The starting design is a 72-residue minibinder that sits against a helix, nearby loops and the C-terminal strand of its target, bacterial aspartate 1-decarboxylase.

Target sequence: MQEFMLKAKLHRATITHAELSYEGSLSIDQELMAAVGLREFERIHIYNINNGERFETYAIKAPGGSGTVGLNGAAARKGMVGDLIIIVSYCLVDAADLANYRPQIALLGSNNRIKEMIAG

Starting design: RNVYLRNEKGQKVIVKDLRLLGYPDYAYAVFVQGEDGVDVHFAKSFDEAAARLRELGFTEEQIAEVRRRLSQ

Structure prediction before any mutation:
């Protein structure tokens, strides 16, 4: 039996840009993605703390060290620059593997720098 | 895969294996928890990650153990 589990979380990311003319996605600094084990094109869920919007999209890489968290396409209608969001992904884990399962979680601070890696 | 450590100053240190995540410029990352945030050091090889661990005060025996745990 498989359980649907939190895989990765970037908590309190700040939106740095919004672009309506691009395909629907979220651009994420690839160093942030790597820190929590997100892959390019992975399905992600976004929870906007400022306005309460919740939606799904996929992750695309932005330059490492840039601090970029960008709303693209239709996602740009779901928030604005400066909003705080929670970026999550989920995965299926066999129940037999759950005892040692740890999600990968980073709390972000100013300029989308990692404030804390929460024990995953 | 992650390996969790504490250095002599009590700082939490995490070594993360990135090789299977599809990031061509990164093989490992070393995370160092400070009071005001996390310093992240990306490495192209384990030898680069090991150099960072030496700077953080870890012994060659500890570093060899990290290598073993990440290769399993």

Every structure and binding outcome here comes from computation, not experiment.

The binder's loop from Leu18 to Tyr26 lies over the target's helix around Gln30 to Ala34 and the loop that follows it. The binder's strands cover an adjoining surface, where its Val38 pairs backbone to backbone with target Ile114 and its Phe31 rests on target Ala35 and Met117. Each round makes one swap in the template, the best design so far.

## Round 1: Tyr26→Leu

Tyr26→Leu is predicted to stabilize the complex. The loop tyrosine lies against target Gln30 and Glu31 and hydrogen-bonds to the latter, while leucine keeps only the packing on Glu31. Elsewhere, binder Tyr4 gains a hydrogen bond to the backbone of target Gly120 and binder Leu21 reaches target Ala34, though binder Ile14 and Lys16 lose some packing. Removing the bulky ring may let the binder settle differently. Leu26 joins the template.

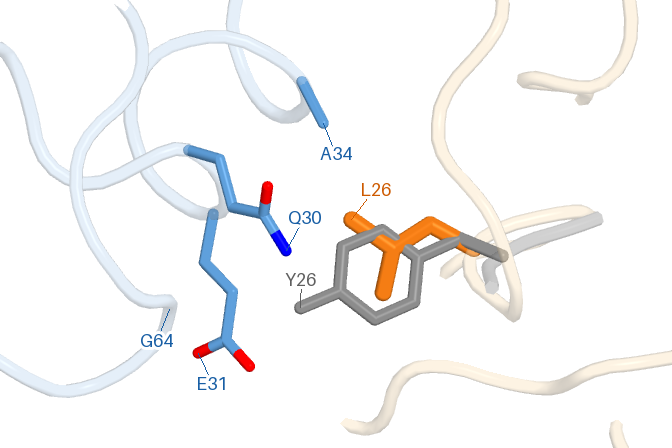
Tyr26→Leu beside target Gln30, Glu31 and Ala34, with the old side chain gray, the new one orange and target residues blue. Throughout, dashed lines are the polar contacts of just the one model drawn; some don't hold up in repeat predictions, and the text doesn't count them.

## Round 2: Lys16→Glu

With Lys16→Glu, the binder is predicted to bind more weakly. From the second strand, lysine hydrogen-bonds to target Gln104 and the backbone of target Ala35. Glutamate keeps the Gln104 bond but loses the other, probably because a carboxylate cannot donate to a backbone carbonyl. Binder Tyr4 also loses its bond to target Gly120. Lys16 stays.

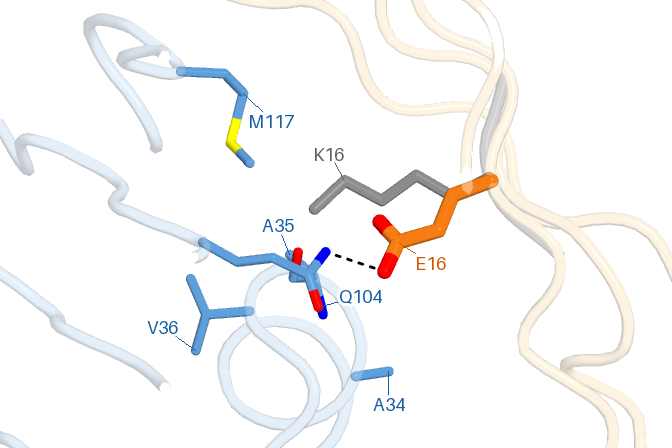
Lys16→Glu near target Ala35, Gln104 and Met117.

## Round 3: Leu26→Asn

Leu26→Asn leaves predicted binding about the same. Asparagine gives up the packing on target Glu31 and only grazes target Gln30, while other contacts are traded, mostly along the binder's loop. This suggests that the earlier gain owes more to removing tyrosine than to leucine's own packing. The template keeps Leu26.

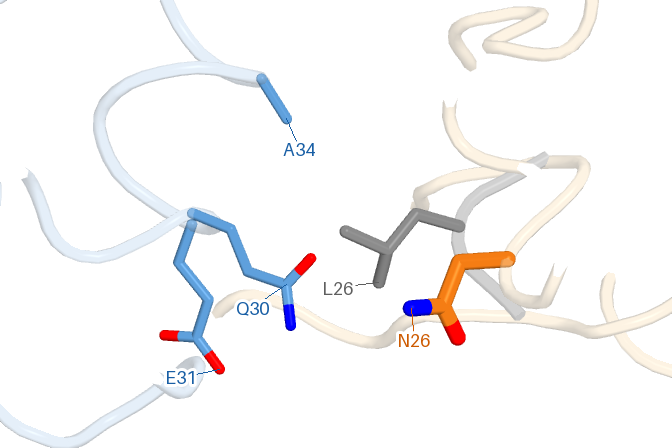
Leu26→Asn beside target Gln30, Glu31 and Ala34.

## Round 4: Leu18→Tyr

Leu18→Tyr is strongly disfavored by the calculation. The loop leucine rests on target Ala34, and with tyrosine the binder can no longer be placed reliably. The larger ring may not fit so close to the helix. Leu18 remains.

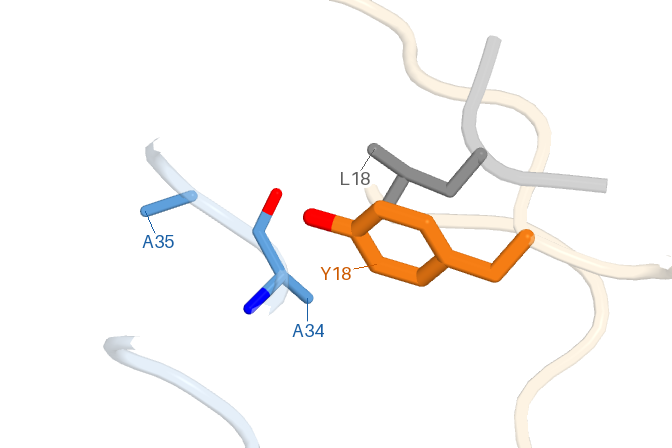
Leu18→Tyr next to target Ala34 and Ala35.

## Round 5: Val38→Leu

Val38→Leu is expected to hurt badly. In the binder's fourth strand, valine pairs with the backbone of target Ile114 and packs against that residue, Glu116 and Met117. The leucine variant yields no dependable model of the complex. Valine's compact, beta-branched shape suits a strand, and a longer side chain may disturb the pairing. Val38 is retained.

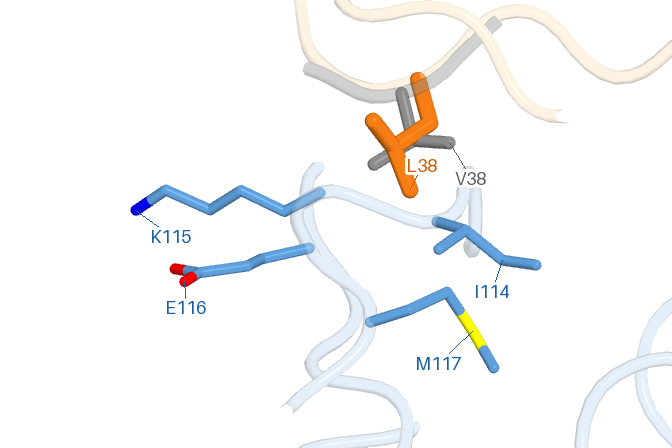
Val38→Leu along target Ile114 to Met117.

## Round 6: Lys16→Phe

Lys16→Phe is predicted to destabilize the complex severely. A phenyl ring cannot reproduce lysine's hydrogen bonds to target Ala35 and Gln104, and the binder's position becomes uncertain. Together with the glutamate result, this points to a need for a slender hydrogen-bond donor. The lysine stays.

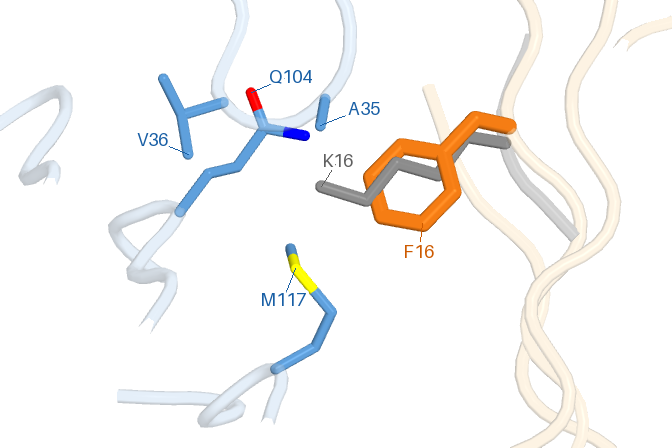
Lys16→Phe near target Ala35, Gln104 and Met117.

## Round 7: Tyr23→Ser

After Tyr23→Ser, the design is predicted to bind far more weakly. This loop tyrosine nestles among target Gln30, Met33, Ala34 and Lys61 and hydrogen-bonds to the backbone of target Leu38. Serine manages only a hydrogen bond to Lys61, and binder Tyr4 loses its bond to target Gly120. A hydroxyl apparently cannot do the job without the ring's reach and surface. Tyr23 is kept.

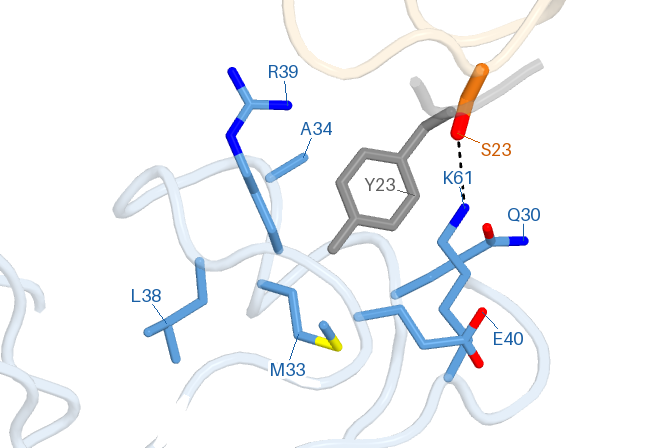
Tyr23→Ser among target Gln30, Met33, Ala34, Leu38 and Lys61.

## Round 8: Tyr23→Pro

The calculation heavily disfavors Tyr23→Pro. No trustworthy binding arrangement emerges. Proline has neither tyrosine's reach nor a group to bond with target Leu38, and it may also distort the loop. The template is unchanged.

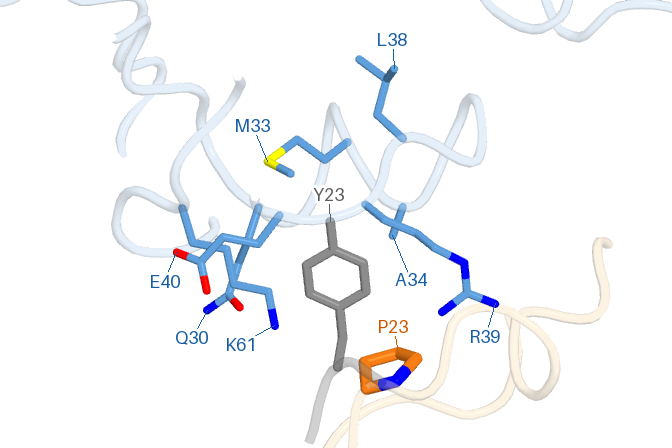
Tyr23→Pro among target Gln30, Met33, Ala34, Leu38 and Lys61.

## Round 9: Leu21→Tyr

Leu21→Tyr is expected to hurt. The loop leucine spans target Ala34, Gly37 and Arg39, whereas tyrosine touches only Gly37 and Arg39. A branched side chain seems to follow this junction of helix and loop better than a flat ring does. Leu21 stays.

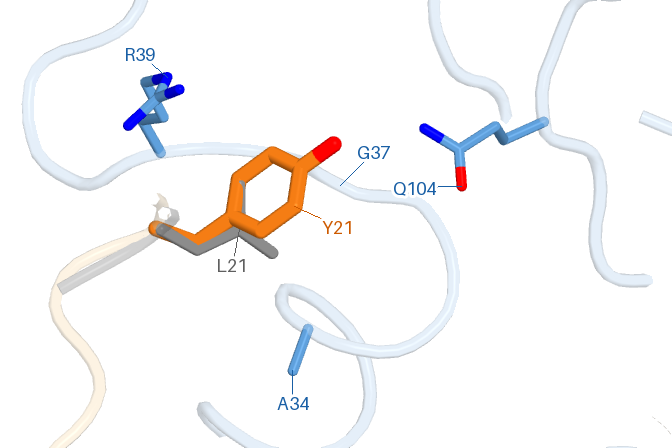
Leu21→Tyr beside target Ala34, Gly37 and Arg39.

## Round 10: Tyr4→Phe

Tyr4→Phe is roughly neutral in the calculation. Either ring, projecting from the first strand, rests on target Ala119, but phenylalanine loses the hydrogen bond to the backbone of target Gly120. That bond, at the tip of the target chain, appears to be worth little. Tyr4 remains.

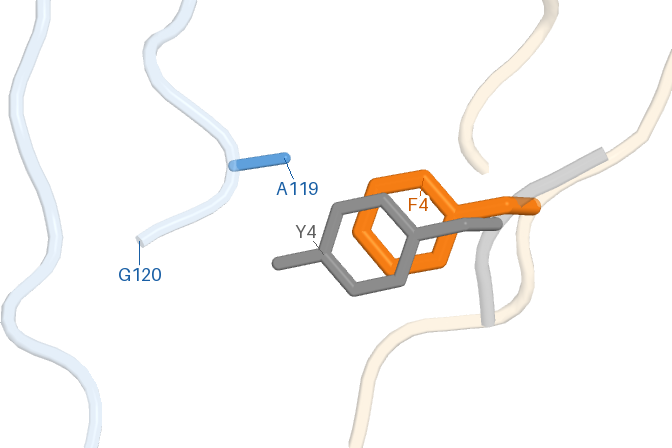
Tyr4→Phe next to target Ala119 and Gly120.

## Round 11: Phe42→Lys

Phe42→Lys is expected neither to help nor to hurt appreciably. At this fourth-strand position, packing on target Glu31 gives way to a salt bridge with it. Binder Ile14 and Lys16 regain some packing, while binder Leu21 and Tyr23 slip off target Ala34. These changes may cancel, and a salt bridge must also repay the cost of shedding water. The template keeps Phe42.

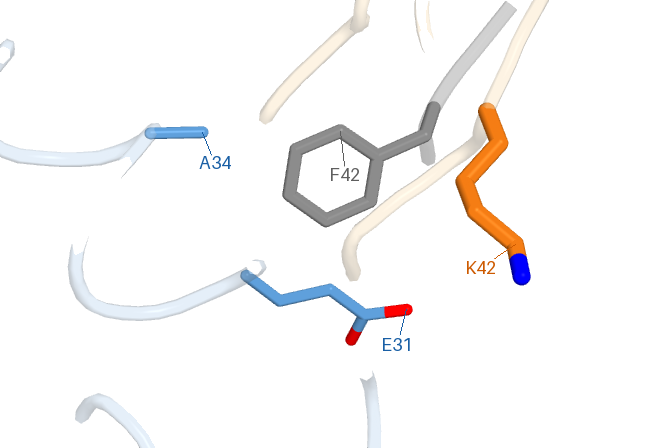
Phe42→Lys near target Glu31 and Ala34.

## Round 12: Val38→Met

Val38→Met is predicted to destabilize the complex. Methionine loses valine's packing, and its backbone pairs with target Lys115 instead of Ile114. Binder Gln33 also loses its hydrogen bond to the Lys115 backbone. As with leucine, a longer side chain seems to upset the way the strands meet. Val38 stays.

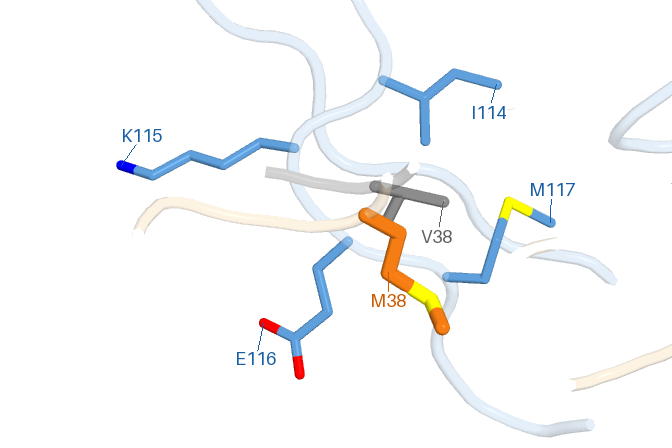
Val38→Met along target Ile114 to Met117.

## Round 13: Tyr23→Gly

With Tyr23→Gly, much weaker binding is predicted. Glycine offers no side chain to the pocket between target Met33 and Lys61, and the modelled placement is unreliable. Serine, proline and glycine all lack the large ring, which is probably what anchors this loop. Tyr23 remains.

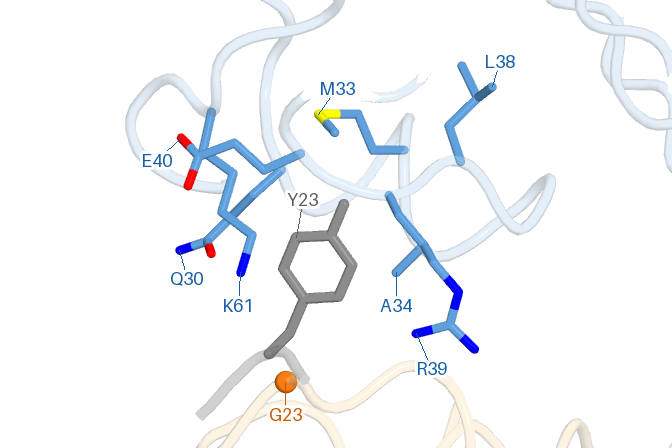
Tyr23→Gly among target Gln30, Met33, Ala34, Leu38 and Lys61.

## Round 14: Asn2→Ile

Asn2→Ile is favored by the calculation. This first-strand asparagine hydrogen-bonds to target Gln104 in the starting design, but in the current template it only brushes that residue. Isoleucine packs against Gln104 and is also well suited to a strand. A nonpolar contact is plausibly worth more than an underused polar group. Ile2 is carried forward.

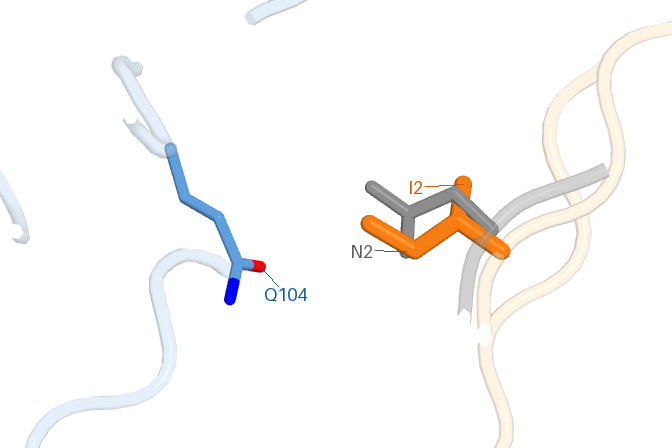
Asn2→Ile next to target Gln104.

## Round 15: Gly37→Phe

Gly37→Phe gives a binder that is predicted to bind more tightly. The binder's glycine, in the loop just before Val38, makes only glancing contact with target Ile114 and Lys115. Phenylalanine lies against target Arg113 and Lys115. Though charged at their tips, these side chains have long hydrocarbon stems that can support a ring, so the swap probably fills unused space. Phe37 enters the template.

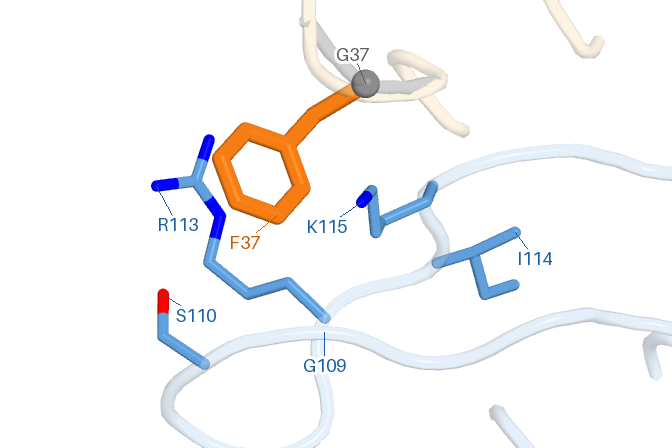
Binder Gly37→Phe near target Arg113, Ile114 and Lys115.

## Round 16: Leu21→Phe

The swap Leu21→Phe is disfavored by the calculation. Like tyrosine, phenylalanine keeps target Gly37 and Arg39 but misses Ala34, and a new contact between binder Phe37 and target Gly109 does not make up for it. The shared result implicates the ring's shape rather than tyrosine's hydroxyl. Leu21 is kept.

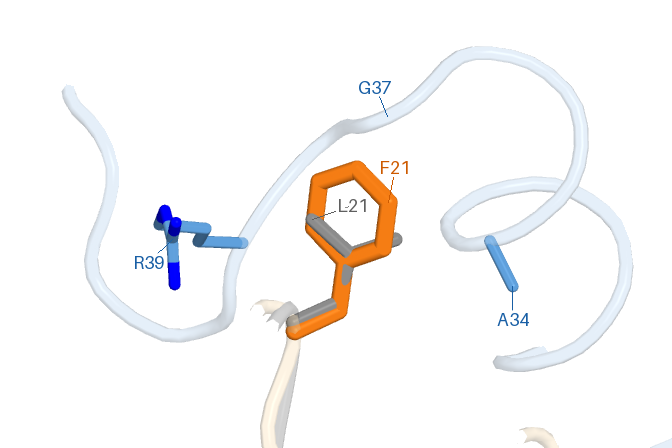
Leu21→Phe beside target Ala34, Gly37 and Arg39.

## Round 17: Leu18→Met

Leu18→Met is predicted to weaken binding. In this template leucine scarcely reaches target Ala34, while methionine packs against it, so the contacts do not explain the result. Leu18 stays.

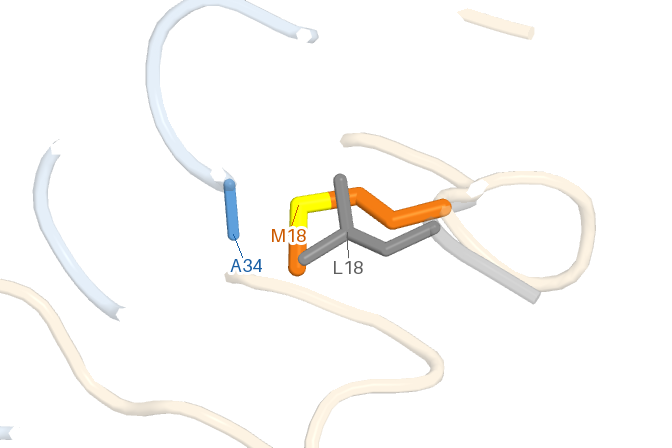
Leu18→Met next to target Ala34.

## What this target wants

The best design combines Tyr26→Leu, Asn2→Ile and Gly37→Phe. It is predicted to bind far more tightly than the starting design, and its interface is modelled with confidence.

Final design: RIVYLRNEKGQKVIVKDLRLLGYPDLAYAVFVQGEDFVDVHFAKSFDEAAARLRELGFTEEQIAEVRRRLSQ

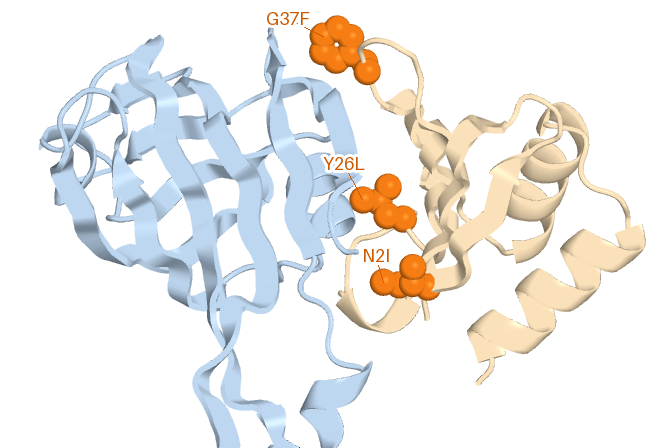
The final complex, with the target pale blue, the binder pale orange and side chains that differ from the start shown as orange spheres.

The predictions favor a binder that holds both the target's helix and its C-terminal strand. At the helix, they favor tyrosine at binder position 23, filling the pocket and bonding to the backbone of target Leu38, with leucines at binder positions 18 and 21. At the strand, they favor compact valine at binder position 38, paired with target Ile114, and phenylalanine at binder position 37 against target Arg113 and Lys115. Around target Gln104, they favor a donor, lysine, at binder position 16 and nonpolar isoleucine at position 2.

The binder's remaining tested positions are more forgiving in the calculation: 26 takes leucine or asparagine, 4 takes tyrosine or phenylalanine, and 42 takes phenylalanine or lysine. The predictions argue against small side chains at 23, longer ones at 38, glutamate or phenylalanine at 16, methionine at 18, and aromatic rings at 18, 21 and 26.